The target is the small subunit of 3-phenylpropionate/cinnamic acid dioxygenase from Rhodobacterales.

Target sequence: MAVTASSEKTAAVQRVHDRYDAMVRRLIFTRTASLSEQALNAEIEPVLAAEARLLDARAFEQWQAMLSDEMQFWVPVHPDDHPAKDQALIYDDRRRLSERVAHFFDPQAWAVVAPDPLTIRQIGAVEAWDVGTEIIATAPIALLHVRRGAPVKLTGREILSLERNGAGFLITSKTLILPELALSTPHLGWII

Starting binder sequence: DDFEEFLESDDFEDFLRENFGDDFGFEDGDIDLDDIDDEEFEDGLDRHWHKFYRVFRRWLRRR

Here is the predicted structure of the unmutated complex.
Amino acid sequence: MAVTASSEKTAAVQRVHDRYDAMVRRLIFTRTASLSEQALNAEIEPVLAAEARLLDARAFEQWQAMLSDEMQFWVPVHPDDHPAKDQALIYDDRRRLSERVAHFFDPQAWAVVAPDPLTIRQIGAVEAWDVGTEIIATAPIALLHVRRGAPVKLTGREILSLERNGAGFLITSKTLILPELALSTPHLGWII
Amino acid sequence: DDFEEFLESDDFEDFLRENFGDDFGFEDGDIDLDDIDDEEFEDGLDRHWHKFYRVFRRWLRRR
């Protein structure tokens, strides 16, 4: 028995593969990119600062308003992974991200993990590039997570893609490289 | 291209029957991908991508 395919079905396969490839290309791009554009860095720094502040304030509705509908969020096991073939610690589309946020307010989940954690995100120097089709940005990041006096601190690097939206920006993807997760595996639900 | 050839292969037909079967009625006979809505096909691929890609890579090594 044979399956007949159209050019449109082949194109769909290519589009899904391309979305996964784009996450890897953004990550690889930041490793070898030349000096970033200082004026663009200054435009992007407030966006990343606002994202971090909103997340730390647990202002998740306002944070979600910063995201495109096609947002992809990726935390690889290893920095050299490919999300099309390697399983990630976390890989969320926009819908799955929204579901994770909703669980922060679930009374059943709250009773298991109360009290609410305190988080602080420290963002290092922001580098950004306009690559024609999107803006790619990166910064070192440290995430402190405290619940009942047992702090967890993770350090690493965030890589984002953004698009202009009117006078502002929407975040279209975020990758977190967190090397310490290979050494210990904290509860991952708070990592955004 | 390789994806086009793979989508016409027996390996891909098996993948479809295992992962899409309930939604698209692939019990008997030939599968015509044009009978599947383009958006539903892409969504199904996305949901099952790791299985799809593993089958594709295995097929690619054998041919």

All structures are predictions, and every change in binding is calculated from them rather than measured.

## Step 1

Asp32→Leu + Phe52→Asp is strongly disfavored by the calculation relative to the starting binder, which remains the template for further mutation. In the template, loop residue Asp32 only grazes target Thr4, whereas Phe52 in helix 3 rests against target Val13. The variant cannot be placed reliably. Putting a carboxylate against valine is a plausible cause, although the mutations are not tested separately.

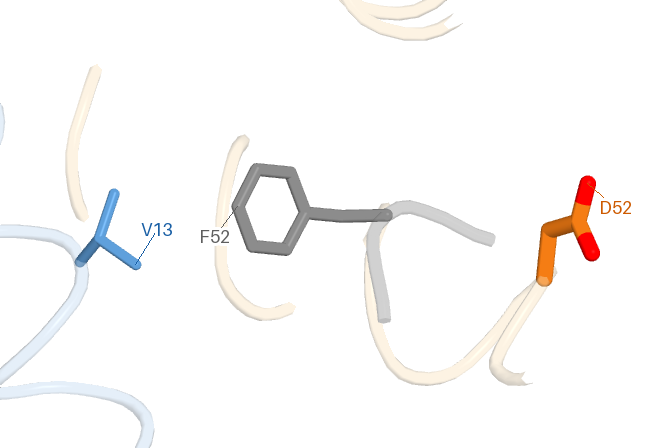
Phe52→Asp near target Val13, with the variant overlaid on the template's pose (old side chain gray, new orange, target residues blue). In every panel, a dashed line is a polar contact in that particular model; the text follows the consensus of the predictions, so the two can differ.

## Step 2

Ile31→Val + Asp46→Asn leaves computed binding about the same and is not adopted. In the binder's loop, Val31 still touches target Val3 but lacks the backbone hydrogen bond to target Thr4. In helix 3, Asn46 makes only glancing contacts, where Asp46 forms a salt bridge with target Arg19 and a hydrogen bond with target Tyr20. These polar interactions appear dispensable in this template.

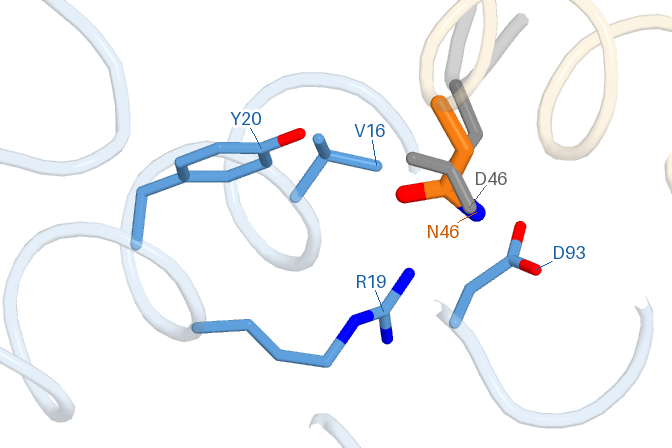
Asp46→Asn with target Val16, Arg19, Tyr20 and Asp93.

## Step 3

With Leu7→Met + Leu45→Met, computed binding goes up, and the variant becomes the template. Met7 in helix 1 keeps leucine's contacts with target Lys9, Thr10 and Val13 but not Ala5. Met45 in helix 3 stays against target Val13. Elsewhere, binder Asp30 and Asp34 gain contacts with target Ala2 and Ser6, respectively. Flexible, unbranched methionine may settle more easily against the target helix, but neither mutation can be credited alone.

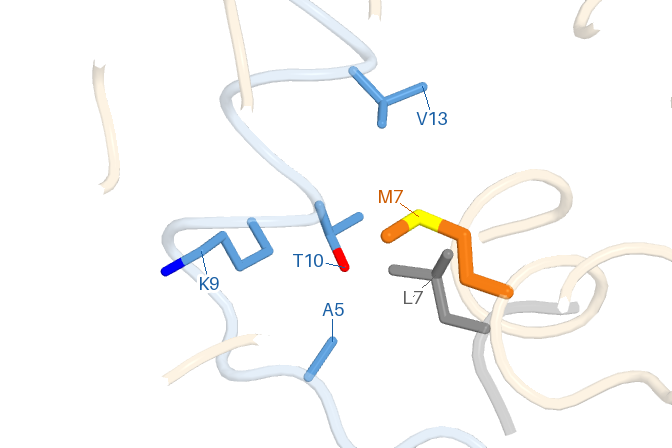
Leu7→Met with target Ala5, Lys9, Thr10 and Val13.

## Step 4

The calculation is essentially indifferent to Glu13→Gln + Ile36→Val, so the template stands. In helix 2, Gln13 gives up glutamate's contacts with target Met1 and Val3, and binder Phe12 and Leu16 also leave that valine. Loop residue Val36 keeps the backbone hydrogen bond to target Lys9 and adds packing against it. Either helix 2 contributes little, or the added packing compensates.

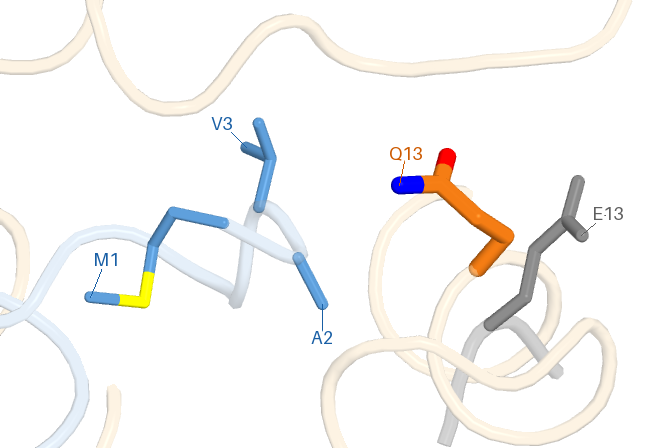
Glu13→Gln with target Met1, Ala2 and Val3.

## Step 5

For Met45→Ala + Arg57→Ile, computed binding goes down, and the pair is dropped. Binder Ala45 no longer reaches target Val13, while position 57, farther along helix 3, has no lasting contact in either form. Binder Glu42 also loses its packing with target Arg15, and binder Asp46 its salt bridge with target Arg19. The loss of nonpolar bulk at position 45 is the likelier cause.

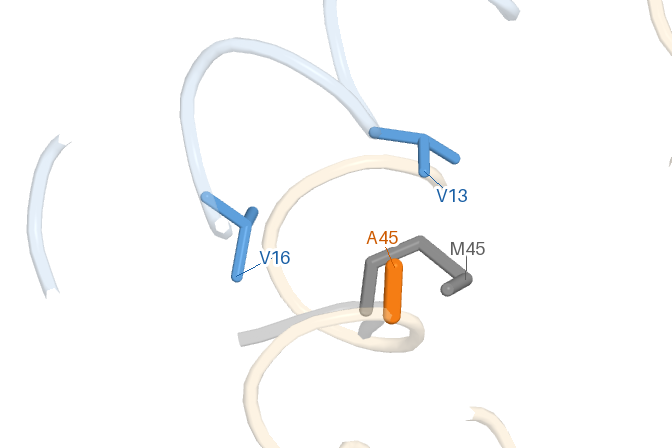
Met45→Ala with target Val13 and Val16.

## Step 6

Tyr53→Asn + Arg54→Phe, both in helix 3, is neither favored nor disfavored and is not kept. Binder Tyr53 lies against target His17 and Ala84. Asparagine loses the histidine but still touches the alanine and hydrogen-bonds to its backbone, perhaps an even trade. Neither residue at binder position 54 engages the target consistently.

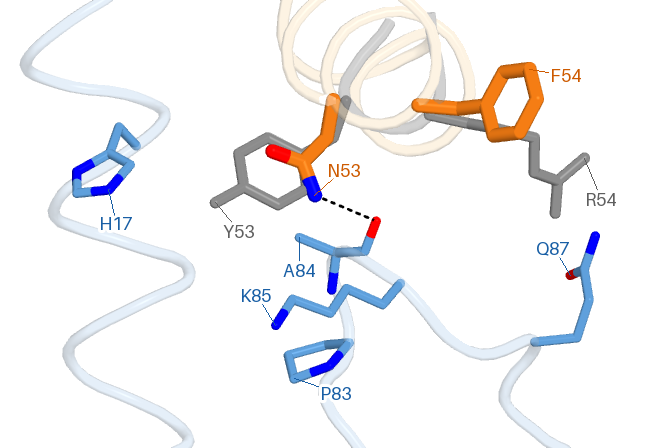
Tyr53→Asn + Arg54→Phe with target His17, Pro83, Ala84, Lys85 and Gln87.

## Step 7

Ile36→Tyr + Phe41→Glu sends computed binding sharply down and is discarded. In the template, loop residue Ile36 hydrogen-bonds to target Lys9 through its backbone, and Phe41 in helix 3 covers target Lys9, Ala12 and Val13. No dependable complex emerges for the variant. Glutamate probably suits that largely nonpolar patch poorly, though the bulky tyrosine may also disturb the loop.

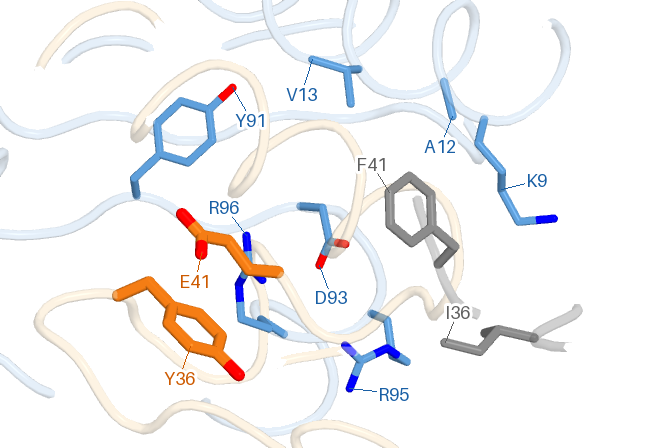
Ile36→Tyr + Phe41→Glu overlaid on the template's pose, with target residues including Lys9, Ala12 and Val13.

## Step 8

Leu33→Ala + Met45→Gly is heavily disfavored, leaving the template unchanged. Its loop residue Leu33 nestles among target Val3, Ala5 and Lys9, with backbone hydrogen bonds to target Thr4 and Lys9, while its Met45 meets target Val13. The variant's placement is uncertain. Both mutations remove nonpolar surface, and glycine tends to destabilize helices, so either could contribute.

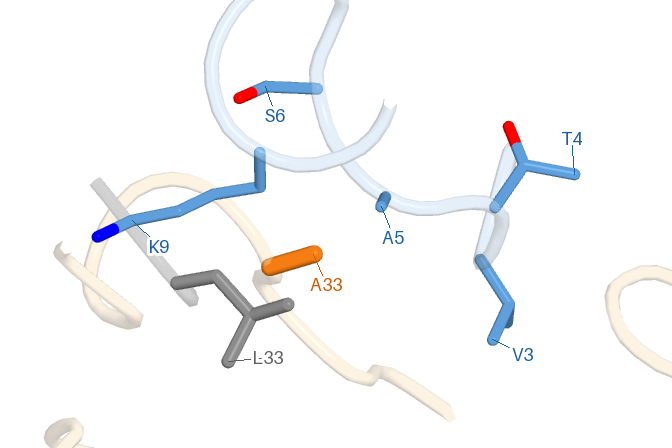
Leu33→Ala with target Val3, Thr4, Ala5, Ser6 and Lys9.

## Step 9

After Phe3→Asp + Ile31→Val, computed binding goes down steeply, and neither mutation is retained. The template's Phe3, in helix 1, spans target Val13, Gln14 and His17, and its Ile31 lies along target Ala2 to Thr4. The variant finds no convincing orientation. Because Val31 is tolerated in step 2, suspicion falls on replacing the aromatic ring with a short, charged side chain.

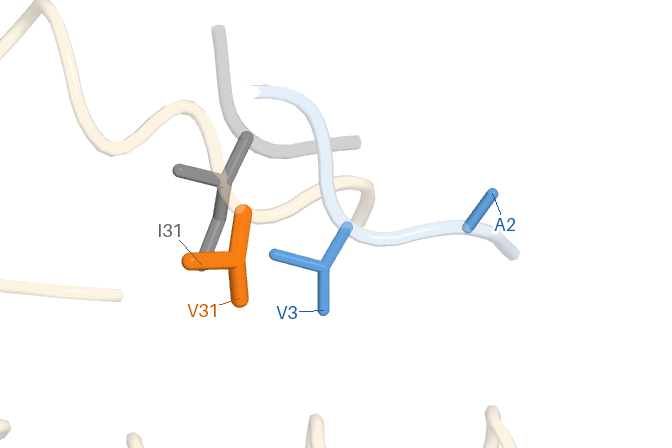
Ile31→Val with target Ala2 and Val3.

## Step 10

Glu42→Val + Tyr53→Phe is strongly disfavored by the calculation and is set aside. In helix 3, Glu42 forms salt bridges with target Arg15 and Arg19, whereas valine keeps only the contact with target Ala12. Binder Phe53 preserves tyrosine's contacts with target His17 and Ala84 and adds Lys85. Since position 53 also accepts asparagine, the lost charge pairing is the more plausible explanation, perhaps compounded by valine's low helix propensity.

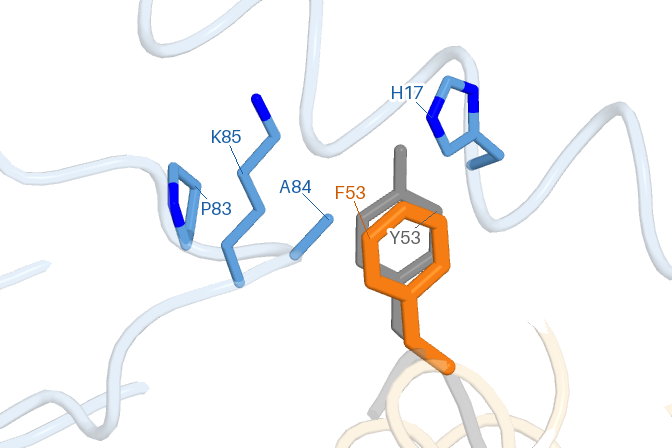
Tyr53→Phe with target His17, Pro83, Ala84 and Lys85.

## Step 11

With Met45→Pro + Arg54→His, computed binding falls far below that of the template, which is kept. There, binder Met45 touches target Val13 and binder Arg54 has no stable partner. The variant yields no trustworthy complex. Proline lacks the backbone amide hydrogen that a helix needs, so it probably distorts helix 3 where it meets the target.

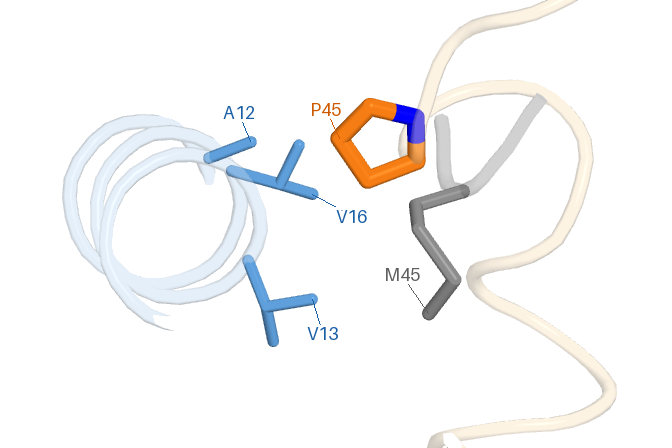
Met45→Pro with target Ala12, Val13 and Val16.

## Step 12

Glu13→Gln + Trp49→Ala is strongly favored by the calculation, and both mutations enter the template. In helix 3, Trp49 lies across target Val13, Val16, His17 and Tyr20, whereas alanine touches target Tyr20 and Tyr91. Other residues of that helix gain partners: Met45 reaches target Val16, Phe52 meets target His17, and Asp43 forms a salt bridge with target Arg96.

Binder Gln13 again loses contact with target Met1 and Val3, a change that accompanies no benefit in step 4. This points to Ala49, although it is never tested alone. Removing the large indole may let helix 3 seat more closely.

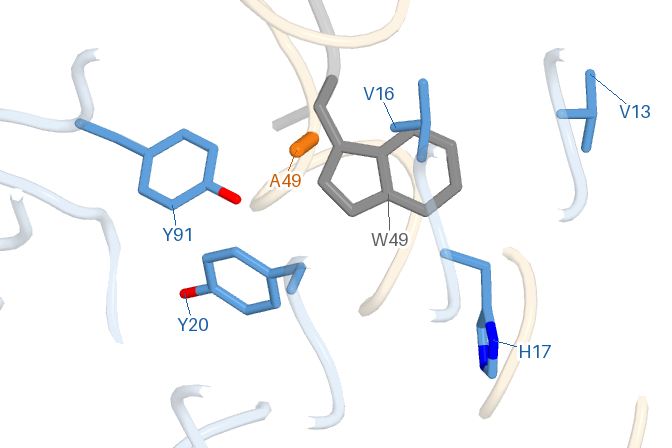
Trp49→Ala with target Val13, Val16, His17, Tyr20 and Tyr91.

## Step 13

Asp38→Thr + Phe41→Asp lowers computed binding greatly and is rejected. Early in helix 3, Asp38 touches target Glu8 and forms a salt bridge with target Lys9, while Phe41 covers target Lys9, Ala12 and Val13. Neither replacement holds a contact, and the binder sits differently. As in step 7, an acid at position 41 accompanies a large loss, though the missing salt bridge may also matter.

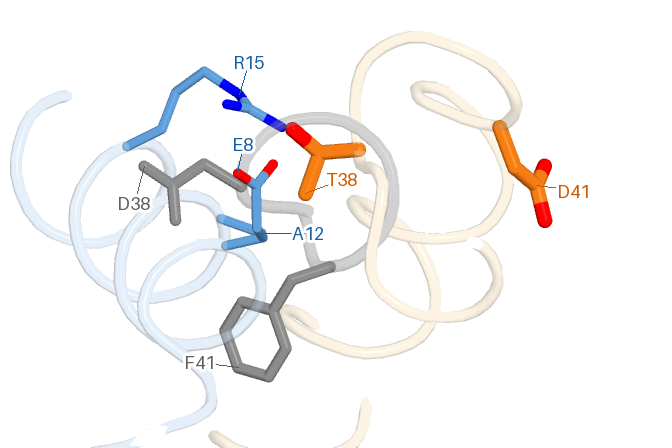
Asp38→Thr + Phe41→Asp with target Glu8, Ala12 and Arg15, the template binder overlaid on the new pose.

## Step 14

Met45→Leu + Arg47→Lys makes little difference to computed binding, so the template stays. Like methionine, binder Leu45 contacts target Val13 and Val16, suggesting that either nonpolar side chain suffices here. Also in helix 3, Arg47 sits near the like charges of target Arg95 and Arg96. Lysine remains positive and only brushes the latter.

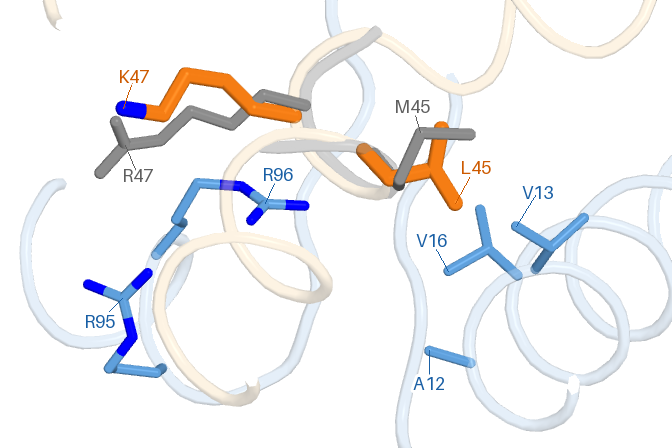
Met45→Leu + Arg47→Lys with target Ala12, Val13, Val16, Arg95 and Arg96.

## Step 15

For Met7→Asp + Leu33→Asn, computed binding goes down sharply, and the pair is not carried forward. In the template, Met7 lies against target Lys9, Thr10 and Val13, and Leu33 meets that lysine through both packing and a backbone hydrogen bond. The variant has no well-defined position on the target. Both replacements are polar and probably costly to bury, but their effects cannot be separated.

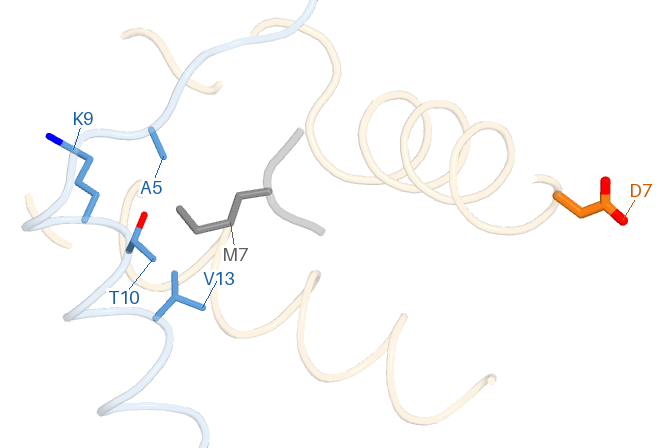
Met7→Asp overlaid on the template's pose, with target Ala5, Lys9, Thr10 and Val13.

## Step 16

Met7→Leu + His50→Asp leaves computed binding roughly level and is not adopted. Binder Leu7 keeps target Thr10 and Val13 and exchanges Lys9 for Ala5. In helix 3, His50 packs against and hydrogen-bonds to target Tyr20, Asp86 and Gln87. Aspartate instead touches target Tyr20, Gln87 and Ala88 and bonds to the alanine's backbone. This target loop seems to accommodate different polar partners.

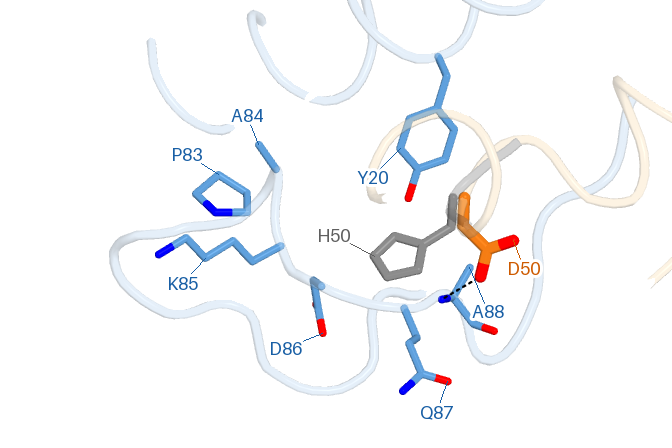
His50→Asp with target Tyr20 and the stretch from Pro83 to Ala88.

## Final design

The best design is the template from step 12, carrying Leu7→Met + Glu13→Gln + Leu45→Met + Trp49→Ala. Its computed binding is far above that of the starting binder, and its interface is predicted with confidence.

Final binder sequence: DDFEEFMESDDFQDFLRENFGDDFGFEDGDIDLDDIDDEEFEDGMDRHAHKFYRVFRRWLRRR

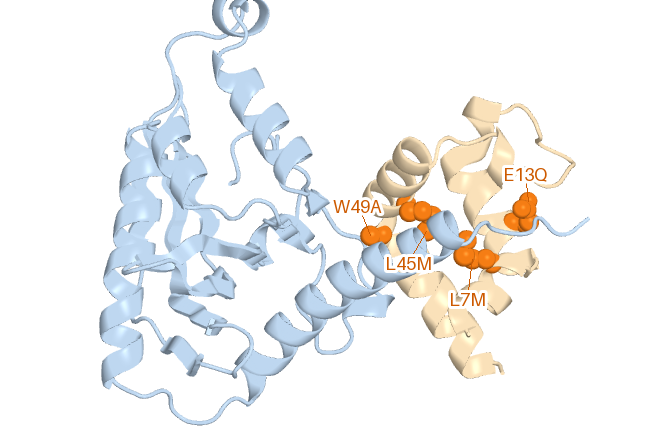
The final complex, with the target pale blue, the binder pale orange and side chains that differ from the start as orange spheres.

The predictions favor a nonpolar cover around target Val13, supplied by aromatic residues at binder positions 3, 41 and 52 and methionine or leucine at 7 and 45, with binder Leu33 against target Lys9. Acidic binder residues border this patch: Asp38 pairs with target Lys9, Glu42 with target Arg15 and Arg19, Asp43 with target Arg95 and Arg96, and Asp46 with target Arg19 and Arg96. Of these, Glu42 has the best evidence of mattering. A small side chain appears preferable at binder position 49, facing target Tyr20 and Tyr91, while positions 13, 47, 50 and 53 tolerate some variation.

Because all mutations come in pairs, these preferences are inferences. The calculation argues against placing acidic or small polar side chains on the nonpolar face, removing the charge at binder position 42, or putting alanine, glycine or proline at position 45.